Substitutions in a nanobody against the chaperone TorD

The starting design is a 118-residue nanobody (VHH) modelled against the cytoplasmic chaperone TorD from Pseudomonadota, or possibly one domain of it. All structures and effects on binding described here come from computation, and none has been measured.

Target sequence: MSTEITPFEALLQIVDAAGSQSKLAAALGVSSTAAWKWVQSSKRLPAEYVLTAERLYGVSRHDLRPDIYPRDYPPAGKLGRKRRDSHRLCEAAK

Starting nanobody: ELQLVESGGGLVQAGGSLTVSCAASGFTSSDSFLHWSRQAPGKERELVATILGGGILYYADTVKGRFTISRDNAKNTLYLQMNSLKPEDTAMYYCARSLRRGNTQSYWGQGTQVTVSG

Predicted complex (target, then binder):
Amino acid sequence: MSTEITPFEALLQIVDAAGSQSKLAAALGVSSTAAWKWVQSSKRLPAEYVLTAERLYGVSRHDLRPDIYPRDYPPAGKLGRKRRDSHRLCEAAK
Amino acid sequence: ELQLVESGGGLVQAGGSLTVSCAASGFTSSDSFLHWSRQAPGKERELVATILGGGILYYADTVKGRFTISRDNAKNTLYLQMNSLKPEDTAMYYCARSLRRGNTQSYWGQGTQVTVSG
């Protein structure tokens, strides 16, 4: 049985890639206590570090914070079809 | 083929102890985070503990000092030793696996029920 990884599992991936919570903190320019609180309490990376962590460690912004960077849902047709017309709608006119 | 099979659940009195086990196969455990999670009826699933290699990475505040996660790499088995059990520890306990890198999926087993009475 499987599910998408949680923001916490993604946070653990960047901690592991950095080597430790302290090394992650140093790489992101924050205190070790801040990184510890992310793991122990908030269980997600703060929004402002997401793109930096993606670049440094290769962990997707969509896994770190899906609430801010939603994953691509399968078929745009379920949700986006009515919106998709608009890029070509030509927009036309108003 | 990846498999995770939990066992060792049962009924136990408050204050008692119980160890649940997870037999794992189909992956190299050193490349994976291994987790225990639990879900009580009507509640969201809660992460209980996480280990990577021999390093313990996480315990929930609600279980610190009472639960111990460990692994036996030769048997490819994950353990959760639960002491000083409370009625609020009653839940289905799942073992789960996620990769260190490159995988957007977490995989878990069918669970083993732990019921704490009294």

Numbering runs sequentially along each chain and follows no antibody scheme. The end of the binder's CDR3 lies along the target's N-terminal segment, with binder Thr104, Ser106 and framework Trp108 making backbone hydrogen bonds to target Ile5, Thr3 and Met1. Binder Phe33, Leu47 and Leu52 cover a target helix running from Phe8 through Asp16, while binder Tyr58 reaches target Phe8, Gln40 and Lys43. Each design is compared with its parent, the best design up to that point.

The first design makes S106T in CDR3, and computed binding goes up. Threonine keeps serine's backbone pairing with target Thr3 and its hydrogen bond to target Glu9, and now also rests against that glutamate. The extra methyl group probably improves the fit without giving up the hydroxyl. Elsewhere, binder Trp108 gains a hydrogen bond to target Thr3, and binder Tyr58 shifts its packing from target Lys43 to Val39. This design becomes the parent.

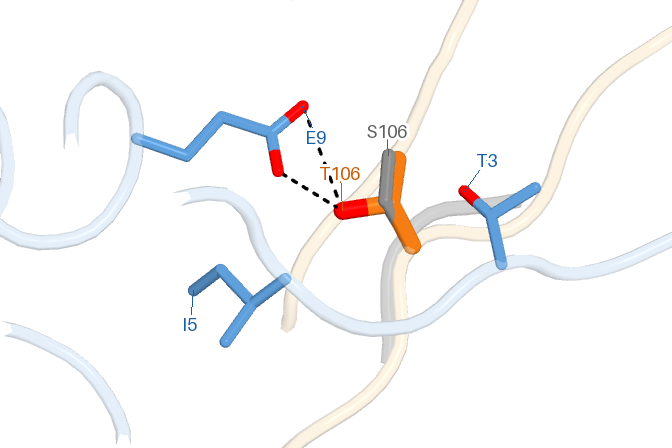
S106T with target Thr3, Ile5 and Glu9, showing the old side chain in gray, the new one in orange and the target residues in blue. In every panel, a dashed line is a polar contact in that particular model; only those that persist from model to model count as bonds in the text.

Y59K, in CDR2, is a predicted loss. The parent's tyrosine only grazes target Gln40, whereas the lysine makes a backbone hydrogen bond to it, and binder Trp108 loses contact with target Ser2. These small shifts do not readily explain the result. Tyrosine stays.

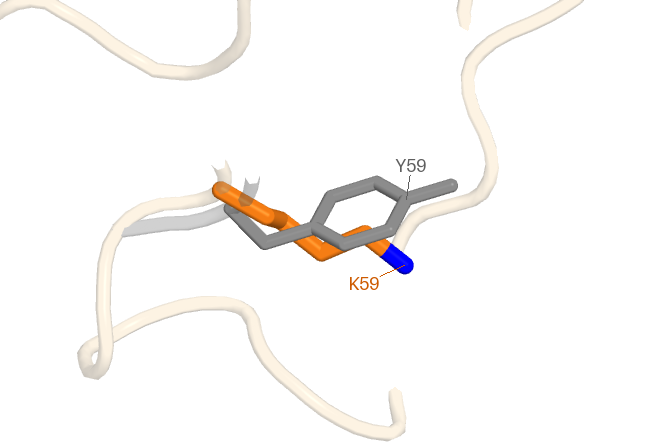
Y59K, with the old binder laid onto the new pose and no target residue near enough to draw.

With F33Y in CDR1, predicted affinity is lower. In this parent the phenylalanine lies against target Glu9 and Leu12. Tyrosine instead meets target Gln13 and Asp16, hydrogen bonding to the latter, and binder His35 loses its bond to target Glu9. The new hydrogen bond apparently does not repay the cost of accommodating a longer, hydroxyl-tipped side chain.

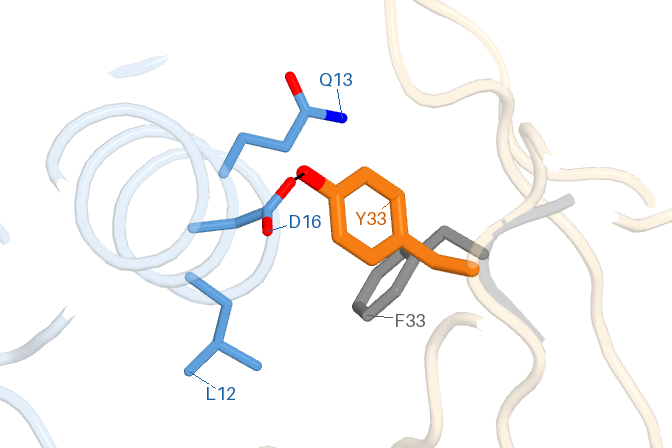
F33Y near target Leu12, Gln13 and Asp16, with the old binder laid onto the new pose.

F33H leaves computed binding about where it was. Histidine also trades target Glu9 and Leu12 for Gln13 and Asp16, and the bond from binder His35 again disappears, so those changes alone cannot explain the tyrosine result. Binder Thr106 loses its packing against target Glu9 too, but binder Thr50 now touches target Leu12 and binder Arg100 leans on target Asp16, which may compensate. The parent keeps Phe33.

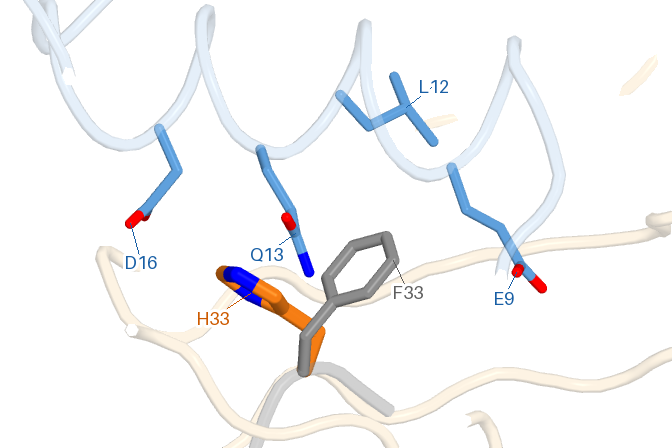
F33H beside target Glu9, Leu12, Gln13 and Asp16.

T106Y gives a much poorer predicted binder. Threonine fits against target Thr3 and Glu9, but the tyrosine design cannot be placed reliably on the target, so there are no new contacts to read. A plausible inference is that the ring is too bulky for a spot where the two backbones pair.

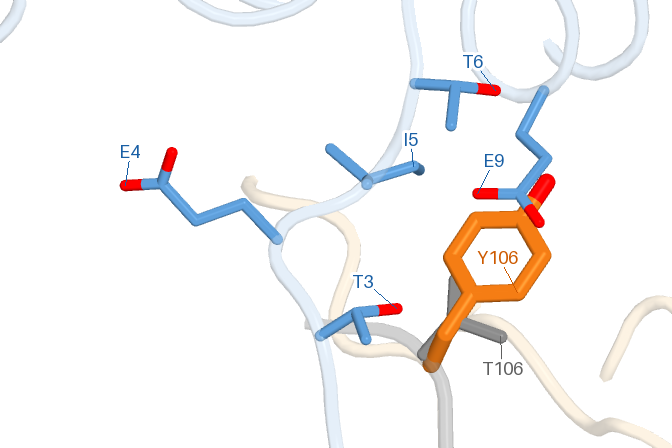
T106Y laid onto the earlier design's pose, with target Thr3 through Thr6 and Glu9.

Two residues earlier in CDR3, T104Y is computed to be unfavorable. Threonine pairs its backbone with target Ile5 and touches target Asp63. Tyrosine gives up both to lie against target Gly58 and hydrogen bond to its backbone, while binder Leu52 loses contact with target Asp16. The large ring seems to find its new partner at the expense of the pairing between chains.

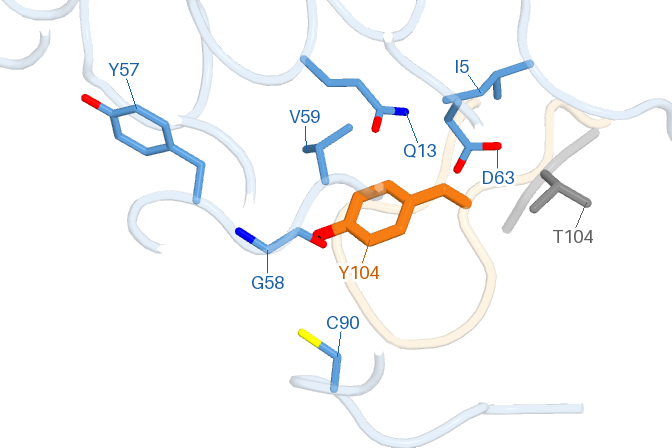
T104Y with nearby target residues including Ile5, Gly58 and Asp63.

Combining Y58V in CDR2 with L99I in CDR3 makes no clear difference to predicted affinity. Binder Tyr58 contacts target Phe8, Val39 and Gln40 and hydrogen bonds to Lys43, and valine replaces all that with a contact to target Leu12. Isoleucine keeps leucine's backbone bond to target Gln13. The contacts do not explain why so much can be given up so cheaply, and this design cannot separate the two effects. Neither substitution is kept.

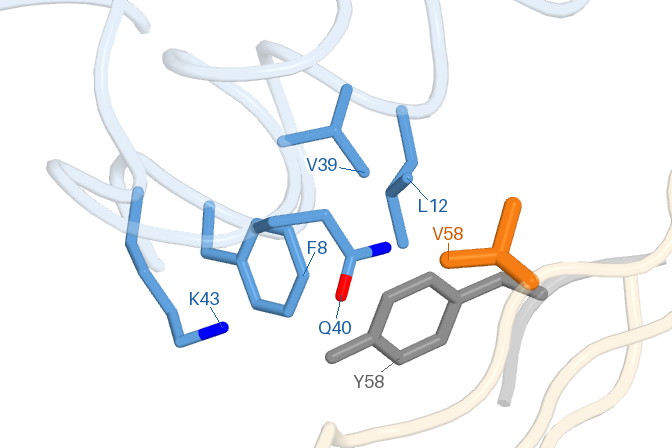
Y58V among target Phe8, Leu12, Val39, Gln40 and Lys43.

Computed binding goes down with Y58M alone. Methionine reaches target Leu12 and Val39 but lacks tyrosine's contacts with target Phe8, Gln40 and Lys43. Valine lacked them too, so their absence is probably not the whole story. The flexibility of methionine may add a cost that a compact, branched side chain avoids.

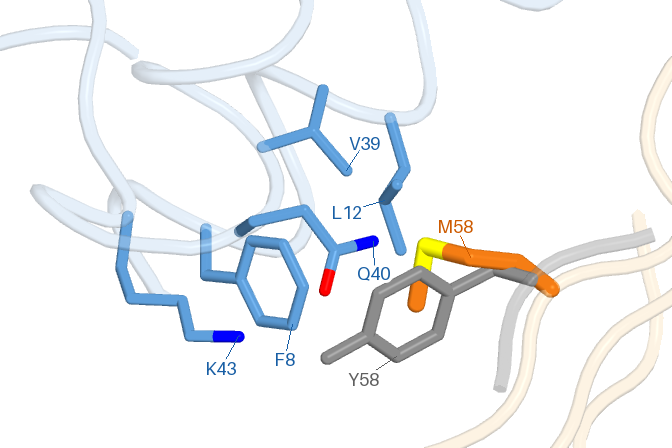
Y58M among target Phe8, Leu12, Val39, Gln40 and Lys43.

G53S, in CDR2, is a predicted gain. Glycine already makes a backbone hydrogen bond to target Asp16, and serine keeps it while adding one from its side chain. A small hydroxyl donor suits a carboxylate that is already held close. Binder Tyr59 and Asp61 also pick up hydrogen bonds to target Gln40. Ser53 joins Thr106 in the parent.

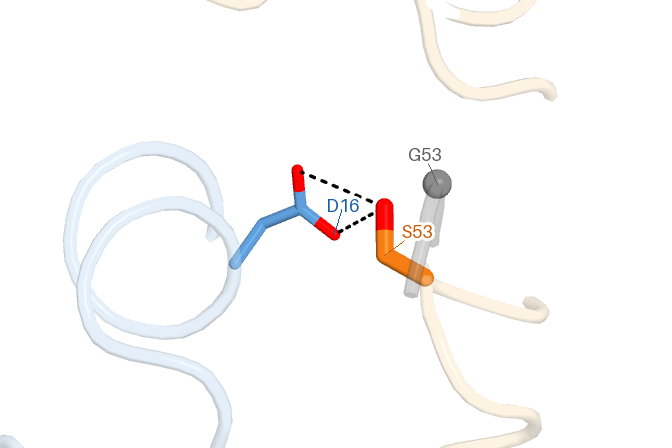
G53S next to target Asp16.

The pair F33I and Y58E brings a large predicted loss. In the parent, binder Phe33 covers target Leu12 and Gln13, and binder Tyr58 spans the patch around target Phe8. The new design has no trustworthy bound arrangement. Removing two aromatic rings while putting a charge near a hydrophobic patch could be responsible, but neither substitution can be singled out.

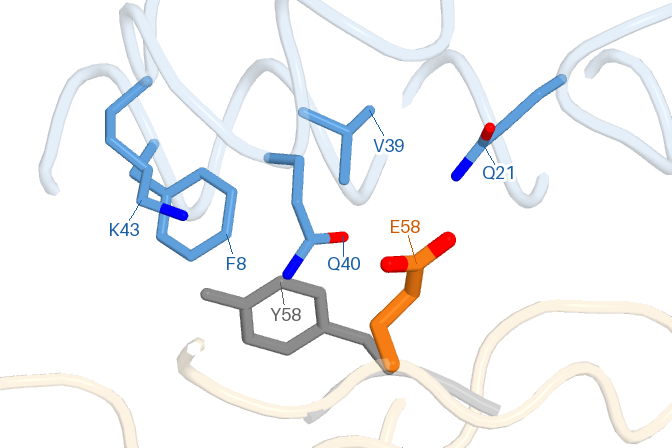
Y58E laid onto the earlier design's pose, with target Phe8, Gln21, Val39, Gln40 and Lys43.

Predicted affinity is far lower with T106Q. Glutamine preserves the hydrogen bonds to target Thr3 and Glu9, but its packing moves from Glu9 to target Ile5, which binder Thr104 now also leans on. Over in CDR2, binder Tyr58 loses target Val39 and Gln40, and binder Tyr59 loses its bond to Gln40. This suggests that a longer side chain here disturbs the seating of the whole nanobody.

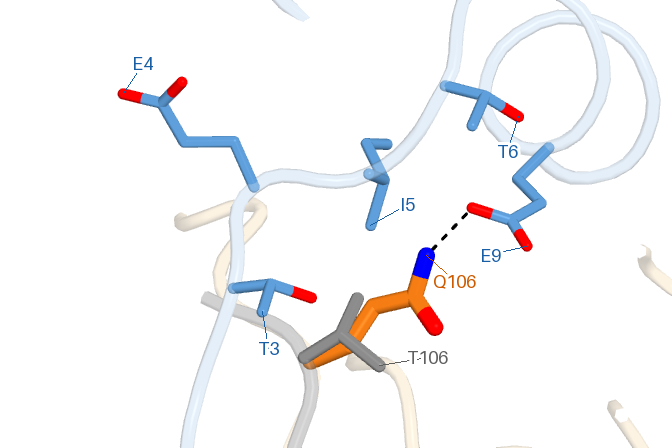
T106Q with target Thr3 through Thr6 and Glu9, the old binder laid onto the new pose.

T106G sends computed binding sharply down, and the model finds no dependable placement. Glycine has no side chain to take over threonine's contacts with target Glu9, and it probably loosens the backbone that pairs with target Thr3. Excess bulk therefore cannot be the only hazard at this position.

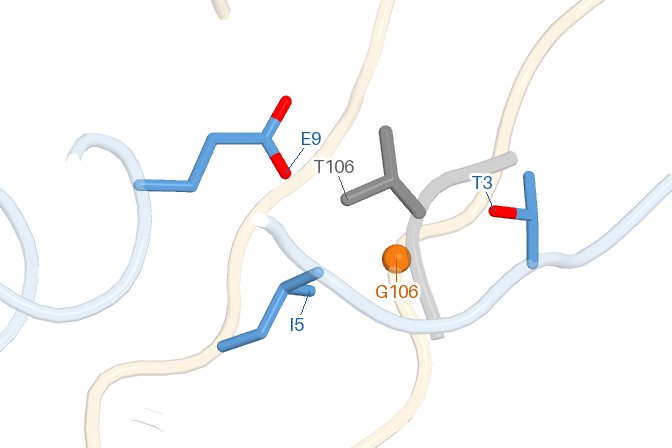
T106G with target Thr3, Ile5 and Glu9.

The S53Y design is a poorer predicted binder. The backbone bond to target Asp16 survives, but the side-chain bond is gone. Tyrosine has a hydroxyl too, though presumably held too far from the backbone to do serine's job. The parent retains Ser53.

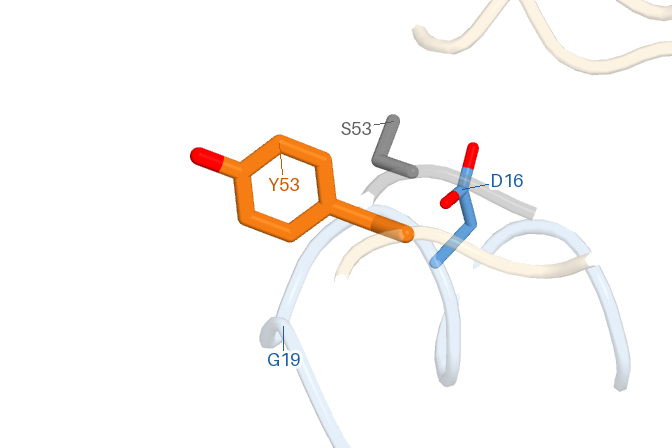
S53Y beside target Asp16 and Gly19.

T106R is computed to be strongly unfavorable. Arginine might look like a natural partner for target Glu9, yet the design yields no reliable complex in which to look for a salt bridge. Matching the charge seems to matter less than threonine's close fit against target Thr3 and Glu9.

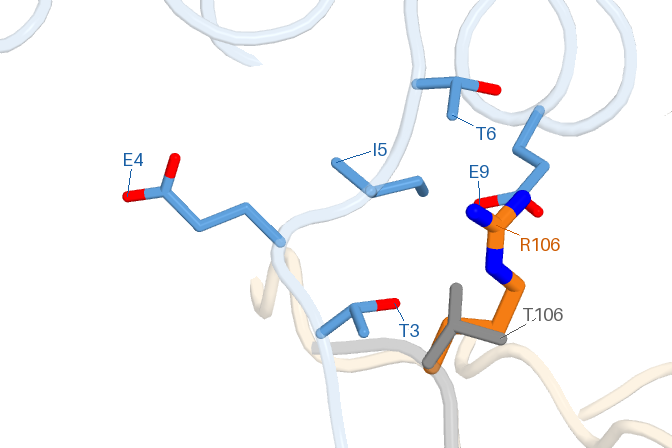
T106R laid onto the earlier design's pose, with target Thr3 through Thr6 and Glu9.

On its own, L99I leaves predicted affinity essentially unchanged. Leucine's backbone bond to target Gln13 fades to a glancing contact with isoleucine, and binder Thr104 swaps its backbone bond to target Ile5 for simple packing. Since the leucine engages the target through its backbone, the choice between these two isomers may matter little. Leucine remains in the parent.

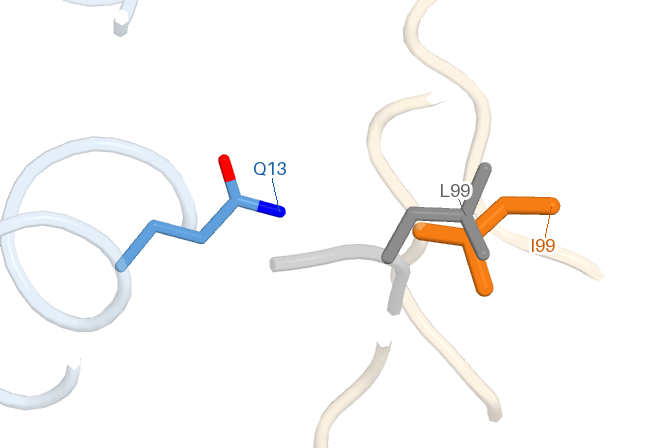
L99I next to target Gln13.

A large predicted loss follows from T106N. Like glutamine, asparagine keeps the bonds to target Thr3 and Glu9 but moves its packing to target Ile5. Binder Tyr58, Tyr59 and Asp61 all let go of target Gln40. New hydrogen bonds link binder Lys64, Arg101 and Gly102 to target Gln40, Tyr57 and Gly58, respectively, but evidently do not compensate. Both amides thus appear to satisfy the local hydrogen bonds while unsettling the wider interface.

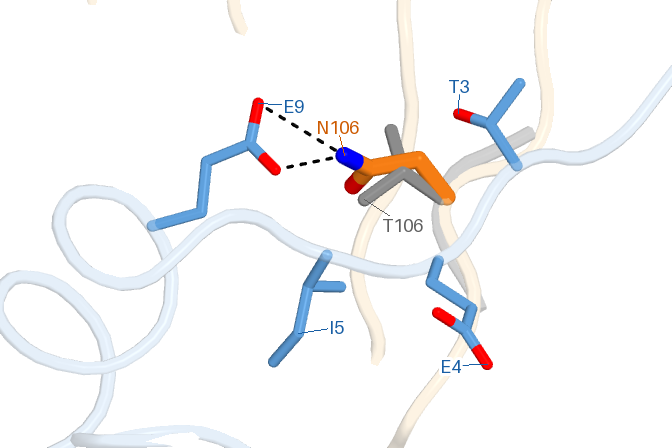
T106N with target Thr3, Glu4, Ile5 and Glu9.

I56E, in CDR2, makes a better predicted binder. Isoleucine touches only target Ser20. Glutamate keeps that contact, extends to target Gln21 and hydrogen bonds to its backbone. This polar spot, where a loop enters a helix, probably suits a carboxylate better than a hydrocarbon, since backbone NH groups at the start of a helix often lack partners. Glu56 is carried forward.

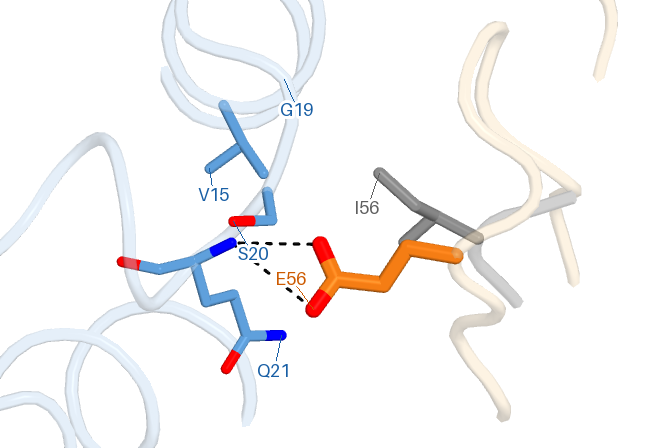
I56E near target Val15, Gly19, Ser20 and Gln21.

With F33L and L52F together, predicted affinity is higher. Binder residue 33 keeps target Leu12 and exchanges Gln13 for Asp16, while binder residue 52 adds target Leu12 to its contacts with Val15 and Asp16. Binder Gln105 also settles against target Ser2 and Thr3. In effect the aromatic ring moves from CDR1 to CDR2, which may cover the hydrophobic face of the helix more snugly. The credit belongs to the pair, and both enter the parent.

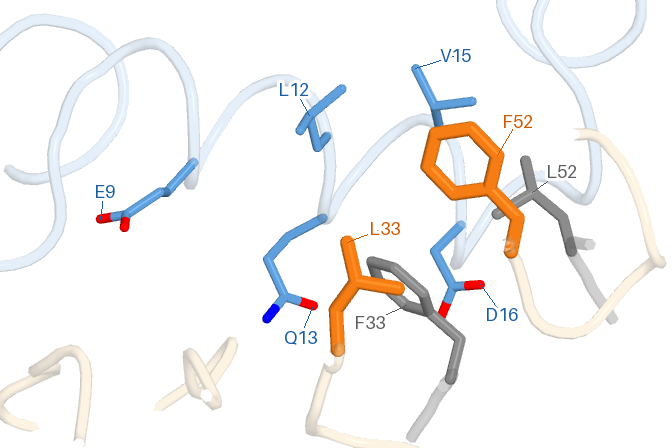
L52F and F33L against target Glu9, Leu12, Gln13, Val15 and Asp16.

S98I with Q105V, both in CDR3, is computed to be roughly neutral. Isoleucine extends serine's packing from target Ile5 to Glu9 and Gln13 but forfeits the hydrogen bonds to Gln13. Valine still touches target Ser2, without glutamine's hydrogen bond to it or its contact with target Thr3. Binder Arg100 also loses target Ala17 and Val59. Added hydrophobic contact may roughly offset what is lost, and neither substitution is adopted.

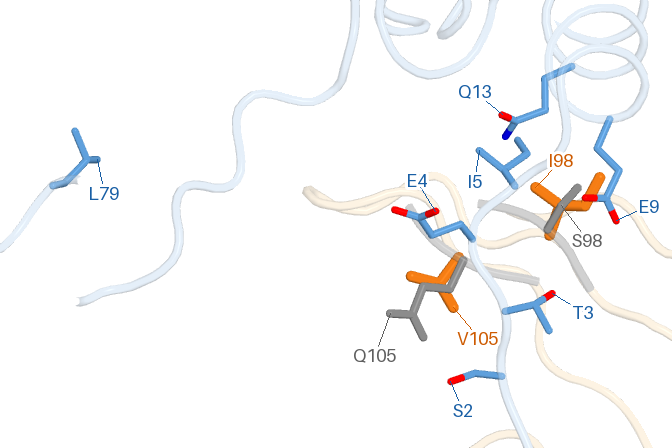
Q105V and S98I with target residues including Ser2, Thr3, Ile5, Glu9 and Gln13.

The best design overall carries F33L, L52F, G53S, I56E and S106T. It is a far better predicted binder than the starting nanobody, and its interface is modelled with confidence.

Final sequence: ELQLVESGGGLVQAGGSLTVSCAASGFTSSDSLLHWSRQAPGKERELVATIFSGGELYYADTVKGRFTISRDNAKNTLYLQMNSLKPEDTAMYYCARSLRRGNTQTYWGQGTQVTVSG

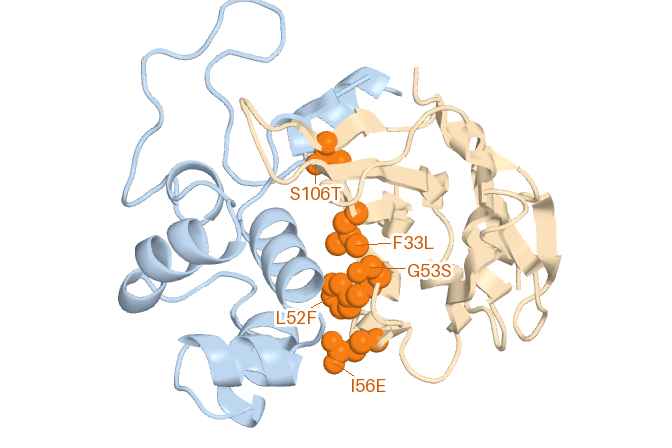
The whole final complex, with the target in pale blue, the binder in pale orange and the side chains that differ from the start as orange spheres.

The predictions favor a binder that holds both the target's N-terminal strand and the helix after it. Along the strand, binder Thr106 and Trp108 pair with the target backbone, while binder His35, Arg45 and Thr106 supply polar partners for target Glu9. Binder position 106 is the most demanding of those tested. It favors a small hydroxyl-bearing side chain, threonine over serine, while glycine, asparagine, glutamine, arginine and tyrosine all bring large predicted losses. Threonine is also preferred to tyrosine at binder position 104.

Over target Leu12 and Val15, the predictions favor hydrophobic cover, best supplied here by binder Leu33 and Phe52 together. At the polar edge they favor well-placed hydrogen bonds, from binder Ser53 to target Asp16 and from binder Glu56 to the backbone of target Gln21. Binder Tyr58 and Tyr59 are worth keeping near target Gln40, although valine at 58 is tolerated alongside L99I. The other things to avoid in the binder are tyrosine at 33 or 53, methionine at 58, lysine at 59, and F33I combined with Y58E.